Q: What surface does this nanobody cover on its target, a putative ABC transport system ATP-binding protein from Desulfovibrionaceae?

The target sequence is: MTDTSLISLKDITREYVQGDNVTKVLRGVTLDILQNSFVALTGSSGSGKSTLLHILGLLDRPTAGTYTLNGSLVGTMDDDELSGLRNASFGFVFQSFYLVPYISALENVLLPGLYGPESRKALTERAEDLLNRVGLGDRSSFRPSQLSGGQQQRVALARALINRPSIIFADEPTGQLDSSTSTEIMELLSKIHDVGKTVVIVTHDEDTAAYASTHIHLTDGRIADV

The starting nanobody is: QVQLQESGGGLVQAGGSLRLSCAASGNISRYFLAGWYRQAPGKERELVAGILYIGTTFYADSVKGRFTISRDNAKNTVYLQMNSLKPEDTAVYYCAVSKDFYNMPLERYAYWGQGTQVTVSS

Predicted structure:
Amino acid sequence: MTDTSLISLKDITREYVQGDNVTKVLRGVTLDILQNSFVALTGSSGSGKSTLLHILGLLDRPTAGTYTLNGSLVGTMDDDELSGLRNASFGFVFQSFYLVPYISALENVLLPGLYGPESRKALTERAEDLLNRVGLGDRSSFRPSQLSGGQQQRVALARALINRPSIIFADEPTGQLDSSTSTEIMELLSKIHDVGKTVVIVTHDEDTAAYASTHIHLTDGRIADV
Amino acid sequence: QVQLQESGGGLVQAGGSLRLSCAASGNISRYFLAGWYRQAPGKERELVAGILYIGTTFYADSVKGRFTISRDNAKNTVYLQMNSLKPEDTAVYYCAVSKDFYNMPLERYAYWGQGTQVTVSS
């Protein structure tokens, strides 16, 4: 039995218009993301790697090209369908964490699940378990302002897992962390991959990229040969 | 696509009350988060209050106990009841909804109203 691509992009472009200027950030990207892979998207600042990750994660629409997820074309879906698909299929970790600042770590973790069908009780129990697994069981009632950057990223990791996604996207997940904390976060991501998740990271840091077994390098909005 | 229209702003003396309304063109009960933000002159926009689609509410510490967010799904309207107003509450107040709050900054993928001015005189 041959494995199929989890995500398949064909000739993906992304352009931004500001006044008379058209900025072409992605200039025809074709790639596949395989199930159970750990992929690093690398490139210099301005290469388009974060834009590509946002398109892969359905956070942004391409200007042109096709996107297939699990064999289904996603380009004709409306915003409600895309939002549902993102929430069910994907977890996200970002450099700036994006925790809701006035609610607890526990409440942050369960937020993506509140859109789904599960009871608040079941979600709370799973959110508590996820916080324990990322080493924050004793901090579930803390607000983001009471947590270090590394602790906030652990909360964001737990949040990314609440809906049991098949793919985790991480955009510069260690970019605001010191080296020892960065190692801890990347080891957590490796454990998530080891239990069968697909992991896609964007990073400019070689040590972070080294955790991935598959490397995709972008230069000027195109995939470069490595 | 969602269009949002705020109303209910104005000038009020300190200690007074206002009720802001945000009428949506779409079914607001399906959005992950609806909220009120404010921006004072020379300051960044800040979250004031939010309501999740299942009814859970949250508030900035500076307004907790004084402001109440609510919604009426039948009217596709979100409200902000503002009591015990202070001069530091003076700002343009924006209504926003997000279908996609889970993984992005609230502002990036939200639909926004044009804002309504609230001015609190001492």
């Amino acid at each position: 039995m041959t494995d199929t691509s989890l995500i398949s992009l064909k000739d993906i472009t992304r352009e931004y218009v500001q006044g008379d200027n058209v900025t072409k950030v992605l200039r025809g990207v074709t790639l596949d993301i395989l199930q159970n892979s750990f992929v690093a998207l690398t490139g210099s600042s301005g290469s388009g790697k974060s834009t590509l990750l946002h398109i892969l994660g359905l956070l942004d629409r391409p200007t042109a090209g096709t996107y297939t997820l699990n064999g289904s074309l996603v380009g004709t879906m409306d915003d409600d369908e895309l939002s549902g698909l993102r929430n069910a299929s994907f977890g996200f970790v970002f450099q700036s964490f994006y925790l809701v600042p006035y609610i607890s770590a526990l409440e942050n973790v369960l937020l993506p699940g509140l859109y789904g069908p599960e009871s608040r009780k079941a979600l709370t129990e799973r959110a508590e378990d996820l916080l324990n697994r990322v080493g924050l069981g004793d901090r579930s009632s803390f607000r983001p302002s009471q947590l270090s950057g590394g602790q906030q990223q652990r909360v964001a990791l737990a949040r990314a897992l609440i809906n049991r996604p098949s793919i985790i996207f991480a955009d510069e997940p260690t970019g605001q962390l010191d080296s020892s904390t960065s190692t801890e976060i990347m080891e957590l991501l490796s454990k998530i991959h080891d239990v069968g998740k697909t992991v896609v990271i964007v990073t400019h840091d070689e040590d972070t990229a080294a955790y991935a077994s598959t490397h995709i390098h972008l230069t000027d909005g195109r995939i470069a040969d490595v | 696509q969602v269009q949002l229209q705020e109303s209910g702003g104005g000038l009020v003396q300190a200690g007074g009350s206002l009720r802001l309304s945000c009428a949506a063109s779409g079914n607001i009960s399906r959005y992950f988060l609806a909220g009120w933000y404010r921006q004072a002159p020379g300051k960044e926009r800040e979250l004031v209050a939010g309501i999740l689609y299942i009814g859970t509410t949250f508030y900035a510490d500076s307004v907790k106990g004084r402001f109440t967010i609510s919604r009426d799904n039948a009217k596709n309207t979100v409200y902000l009841q503002m009591n015990s107003l202070k001069p530091e509450d003076t700002a343009v107040y924006y209504c926003a909804v997000s279908k996609d709050f889970y993984n992005m900054p609230l502002e990036r993928y939200a639909y926004w109203g044009q804002g309504t001015q609230v001015t609190v005189s001492s």

A: It covers a largely hydrophobic patch with some charged residues. Binder Phe32 in CDR1 and Tyr53 in CDR2 lie against target Tyr115, while CDR3 reaches target Leu59, Phe92 and Leu111 and forms salt bridges with Asp80 and Arg86. Numbering is sequential along each chain, not an antibody scheme. All structures and outcomes here are computed, with no experiment to confirm them.

Q: With the starting design as the baseline, what does Tyr111Lys in CDR3 do?

A: The candidate ranks about the same. A hydrogen bond to target Asp79 becomes a salt bridge, and binder Phe32 gains a backbone hydrogen bond with target Tyr115. Either a hydroxyl or an amine seems to suit that carboxylate.

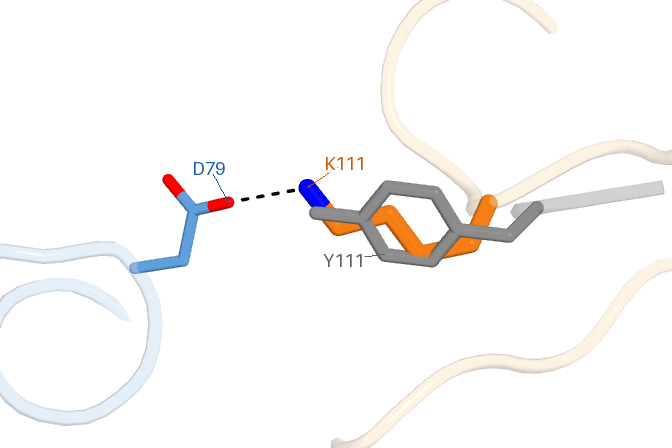
Tyr111Lys is shown by target Asp79, with the old side chain gray, the new one orange and the target blue. In every panel, a dashed line is a polar contact in that particular model; the text follows the consensus of the predictions, so the two can differ.

Q: What about Asn103Glu, in the same loop?

A: The ranking hardly moves. Asparagine only grazes target Leu59, and the glutamate cannot be placed reliably, so there is little to interpret.

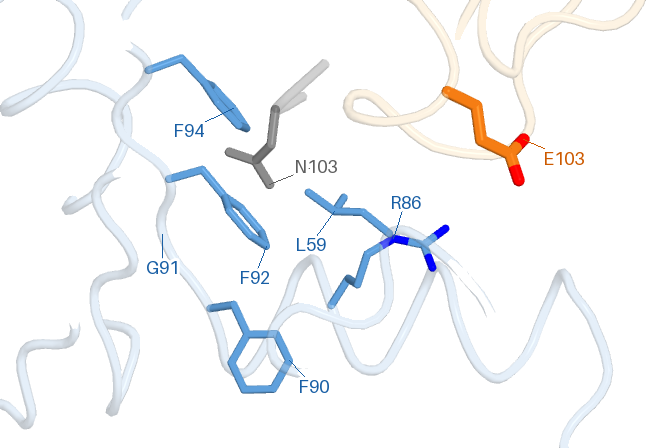
Asn103Glu is overlaid on the earlier pose, near target Leu59, Arg86 and Phe92.

Q: And Asp100Ser in CDR3?

A: It is computed to be neutral. The salt bridge to target Arg86 disappears, leaving the small serine just brushing that residue and Leu59. The charge pair appears dispensable in this baseline.

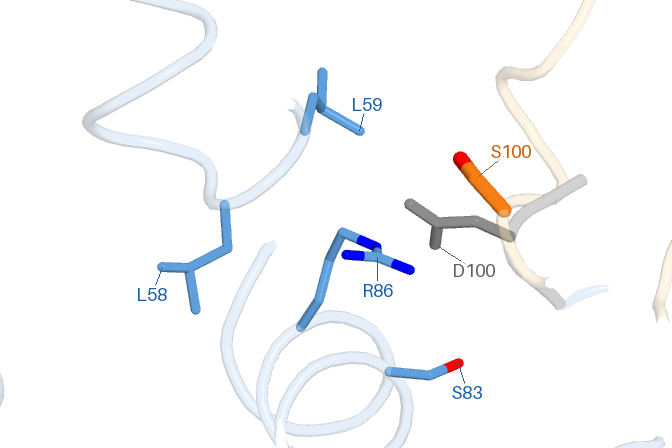
Asp100Ser appears with target Leu58, Leu59, Ser83 and Arg86.

Q: How does Asp100Asn compare?

A: It too ranks level with the baseline. Asparagine keeps the shape of aspartate without the charge, and the bridge to target Arg86 is again lost, along with the packing of binder Phe32 against target Tyr115.

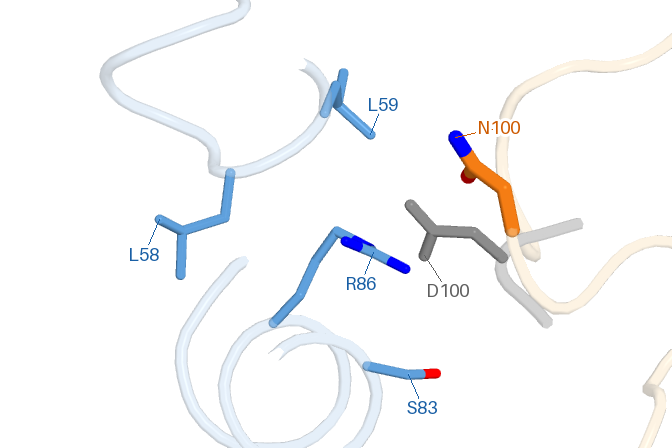
Asp100Asn is drawn beside target Leu59, Ser83 and Arg86.

Q: What happens with Asn103Leu and Tyr109Asn together in CDR3?

A: The modelled interface neither improves nor deteriorates. The leucine finds a hydrophobic partner in target Val100, while binder position 109 trades ring packing against target Leu59 for a hydrogen bond to its backbone. Their separate effects are unknown.

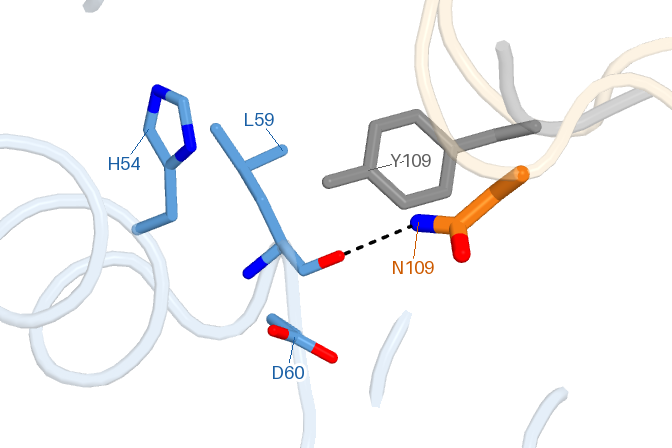
Tyr109Asn is shown with target His54, Leu59 and Asp60.

Q: And the CDR3 neighbors Tyr102Asp and Asn103Ala?

A: This pair performs much like the baseline in silico. The original tyrosine rests against target Phe92, but both new side chains have uncertain positions, so the contacts cannot explain the tolerance.

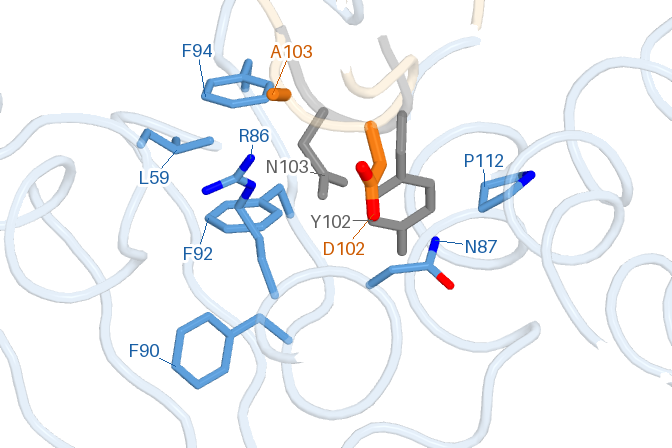
Tyr102Asp and Asn103Ala appear near target Leu59, Arg86 and Phe92.

Q: What comes of Phe32His in CDR1 with Tyr102Thr in CDR3?

A: No real change is predicted. Binder His32 gives up target Leu111 but stays against Tyr115, adding a backbone hydrogen bond. Threonine still meets target Phe92, suggesting that this contact needs no ring. Binder Tyr53 also loses its packing with target Leu114 and its bond to the Tyr115 backbone.

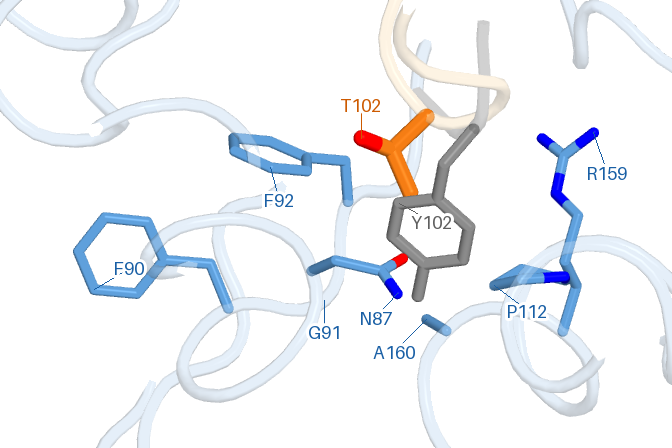
Tyr102Thr is drawn among target residues including Phe92, Pro112 and Arg159.

Q: How does Arg30Lys in CDR1 fare?

A: It ranks roughly even with the baseline. Arginine skims target Tyr115, whereas the lysine, with the same charge, makes a backbone hydrogen bond there to no evident benefit.

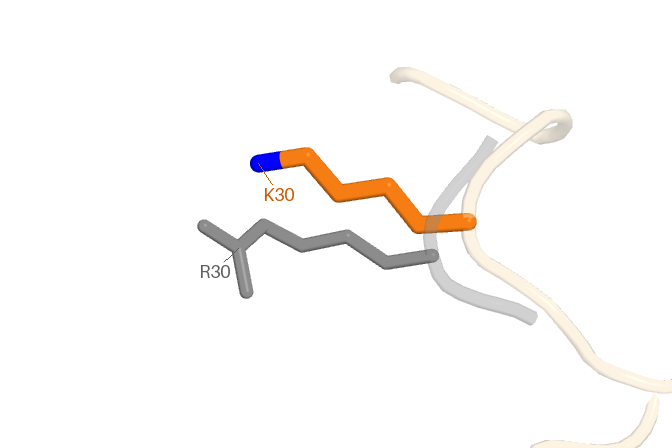
Arg30Lys is shown with no target residue close enough to draw.

Q: What about Tyr109Arg with Tyr111Arg in CDR3?

A: The computed effect is negligible, and the starting design remains the baseline. The tyrosines contact target Leu59 and Asp79, respectively, but neither arginine is placed well enough to say what replaces those contacts.

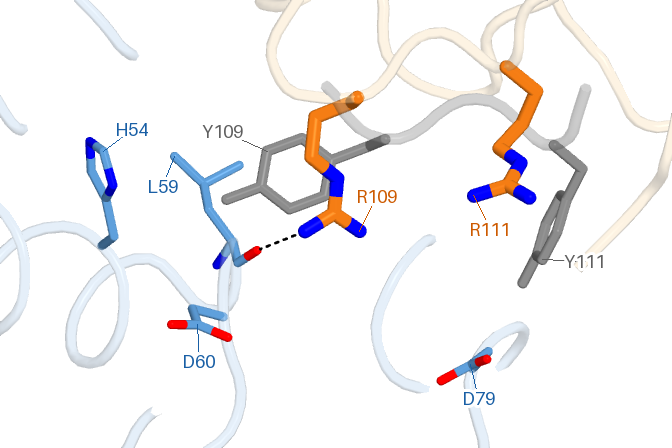
Tyr109Arg and Tyr111Arg appear with target His54, Leu59, Asp60 and Asp79.

Q: What does Asn103Lys in CDR3 do?

A: This candidate is expected to be a much stronger binder, and it becomes the baseline. Where asparagine scarcely reaches target Leu59, lysine lies against both Leu59 and Arg86. Binder Leu106 also gains packing with target Leu59 and Phe94, and binder Arg108 with target Tyr16. Lysine's long hydrocarbon stem may help seat the loop, outweighing the repulsion expected from the positive charge of target Arg86.

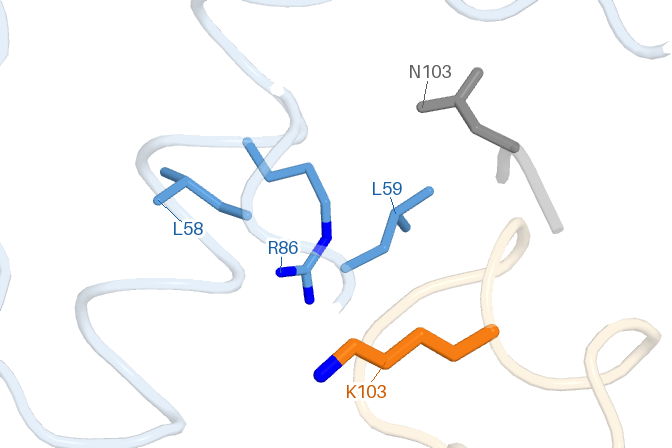
Asn103Lys is shown by target Leu58, Leu59 and Arg86, with the old binder overlaid on the new pose.

Q: And adding Thr56Phe in CDR2 with Pro105Ile in CDR3?

A: The modelled interface improves, and both substitutions carry forward. Isoleucine keeps proline's contact with target Tyr98 and extends to Phe94, a natural setting for a branched hydrophobic group. The new phenylalanine only brushes target Glu107, where threonine has no consistent partner. Binder Arg108 exchanges target Tyr16 for a hydrogen bond to His54, and binder Tyr53 loses packing with target Leu114. Neither substitution appears alone, so the credit cannot be divided.

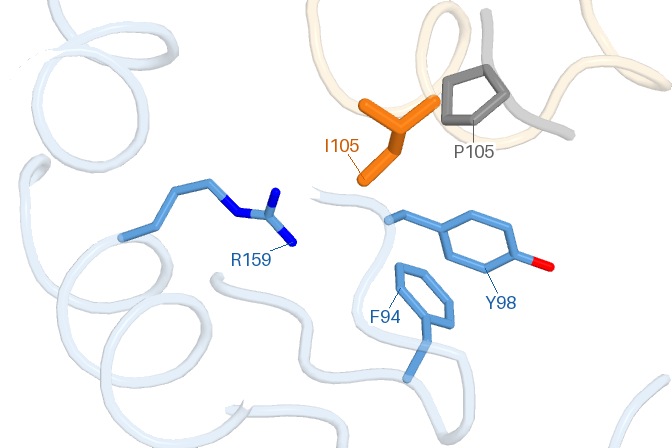
Pro105Ile is drawn with target Phe94, Tyr98 and Arg159.

Q: What follows from Tyr53Arg and Ile54Val in CDR2?

A: Together they outperform the baseline in silico and are kept. Arginine still lies against target Tyr115 but lacks tyrosine's hydrogen bond to the Leu114 backbone, and the shorter valine nearly loses touch with target Leu114. These local losses do not explain the gain. Over in CDR3, binder Asp100 now packs against target Asn87 and hydrogen bonds to it, so a shift in overall fit may contribute.

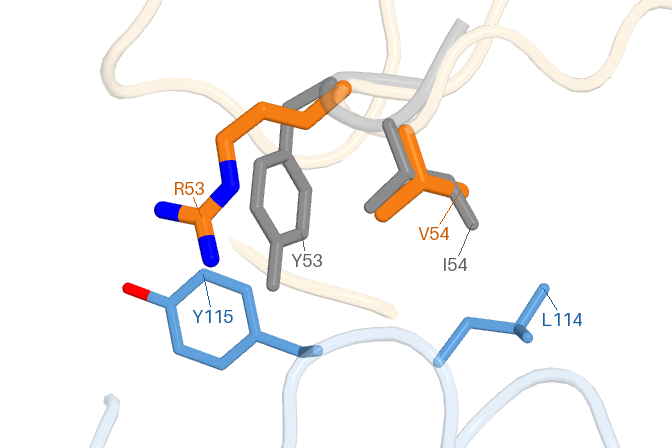
Tyr53Arg and Ile54Val appear beside target Leu114 and Tyr115.

Q: How do Lys99Arg and Tyr109Arg in CDR3 fare?

A: They rank far worse, so the baseline stays. Binder Arg99 forms salt bridges with target Asp79 and Asp80, where lysine bridges only Asp80, but it stops packing against the latter. Binder Arg109 gains a salt bridge to target Asp60 and a bond to the Leu59 backbone, yet loses tyrosine's packing against His54 and Leu59. Binder Asp100 also loses its hydrogen bond to target Asn87. Extra charge pairs apparently cannot make up for the altered fit.

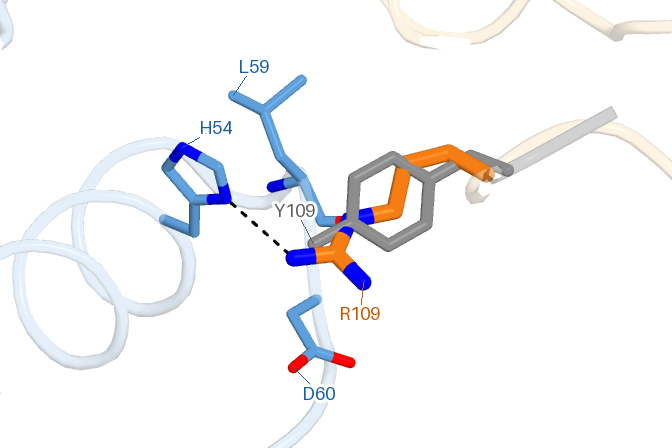
Tyr109Arg is shown near target His54, Leu59 and Asp60.

Q: What about Tyr109Arg alone?

A: It is computed to be strongly unfavorable and is not kept. Arginine bridges to target Asp60, but gives up His54 and Leu59 and approaches the positive target Arg14. Binder Asp100 loses target Asn87, and binder Lys103 loses the hydrogen bond it makes to the target Leu59 backbone in this baseline. The tyrosine may therefore brace the loop. Its replacement is tolerated in the earlier pairs, perhaps because it is less engaged in the starting design.

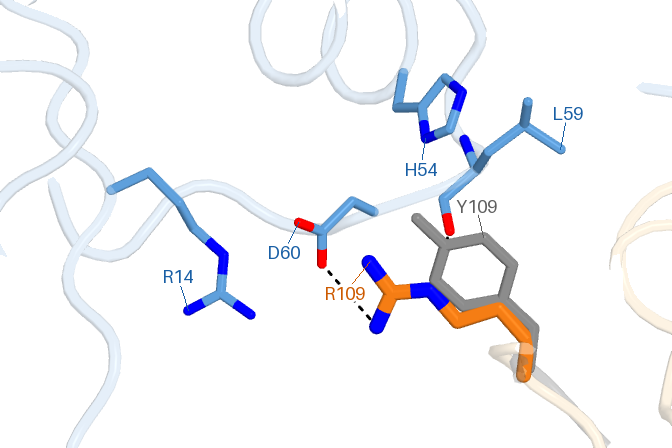
Tyr109Arg is drawn with target Arg14, His54, Leu59 and Asp60.

Q: And Asp100Asn with Lys103Tyr in CDR3?

A: The modelled interface deteriorates sharply, leaving the baseline in place. Binder Asp100 hydrogen bonds to target Ser83 and Asn87 and bridges to Arg86, whereas asparagine merely grazes Arg86. The bulky tyrosine finds no steady partner in place of lysine's contacts with target Leu59 and Arg86. Gains elsewhere, including a bridge from binder Lys99 to target Asp79, do not compensate. Asp100Asn is neutral in the starting design but has more to lose here, so either substitution could be responsible.

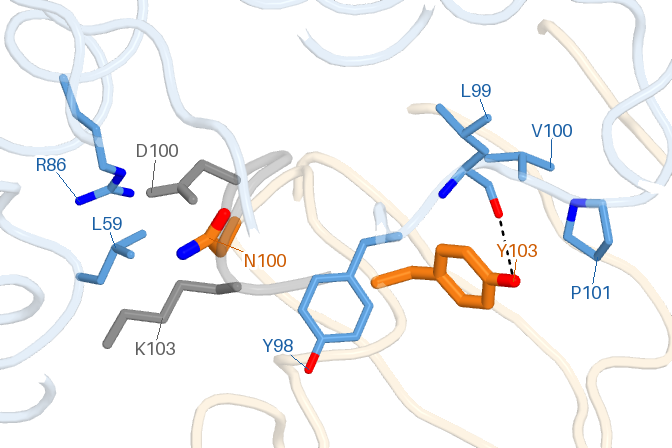
Lys103Tyr and Asp100Asn appear near target Leu59, Arg86 and Tyr98, with the old binder overlaid on the new pose.

Q: What does Lys103Glu do on its own?

A: A much weaker binder is expected, and the substitution is dropped. Glutamate turns the like-charge pairing with target Arg86 into a salt bridge, but loses lysine's packing and its bond to the target Leu59 backbone. Binder Lys99 and Ile105 also lose packing with target Asp80 and Phe94, respectively, and binder Tyr109 loses its hydrogen bond to target His54. Since glutamate also offers nothing over the original asparagine, seating the loop seems to matter more here than matching charges.

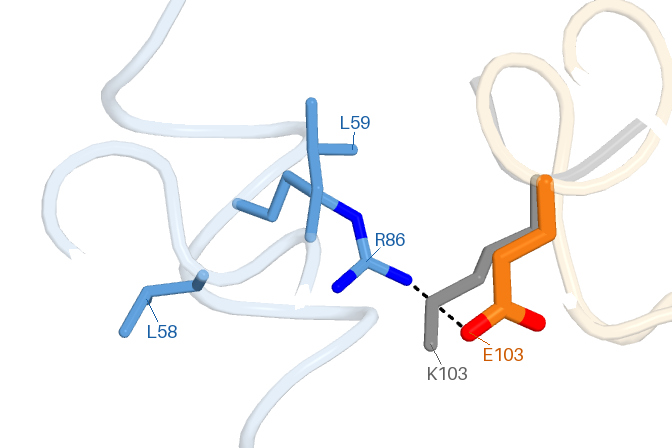
Lys103Glu is shown beside target Leu58, Leu59 and Arg86.

Q: Which design ranks best overall?

A: The one carrying Tyr53Arg, Ile54Val, Thr56Phe, Asn103Lys and Pro105Ile. It ranks far better than the start, and its interface is predicted with confidence.

Its sequence is: QVQLQESGGGLVQAGGSLRLSCAASGNISRYFLAGWYRQAPGKERELVAGILRVGFTFYADSVKGRFTISRDNAKNTVYLQMNSLKPEDTAVYYCAVSKDFYKMILERYAYWGQGTQVTVSS

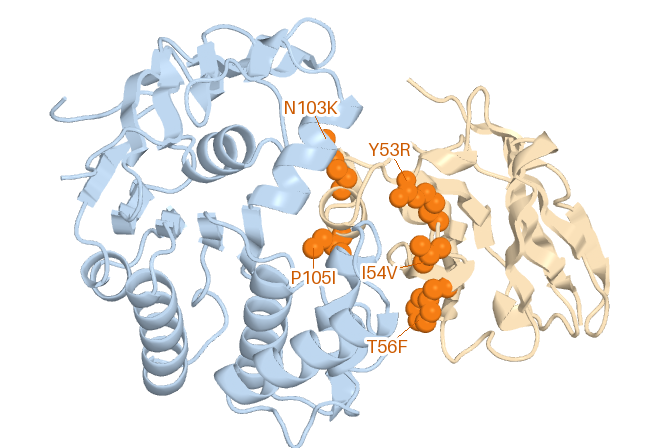
The whole complex shows the target in pale blue and the binder in pale orange, with side chains that differ from the start as orange spheres.

Q: What does this target want from a binder?

A: The predictions favor a CDR3 fitted closely around target Leu59. The clearest evidence is for lysine at binder position 103, long and able to donate a hydrogen bond, and for tyrosine at 109, which combines ring packing with a bond to target His54.

Around them, the favored design sets hydrophobic binder Ile105 and Leu106 against target Phe94 and Tyr98, and binder Phe101 against target Leu111 and Pro112. Binder Lys99 pairs with target Asp80, and binder Asp100 engages target Ser83, Arg86 and Asn87. Outside CDR3, binder Phe32 and Arg53 cover target Tyr115. On the binder, Arg53 with Val54, and Phe56 with Ile105, are supported only as pairs.

Once this fit is in place, the predictions disfavor arginine at binder position 109, glutamate at 103, and Asp100Asn combined with Lys103Tyr. On this surface, they favor preserving packing and hydrogen bonds over adding salt bridges at their expense.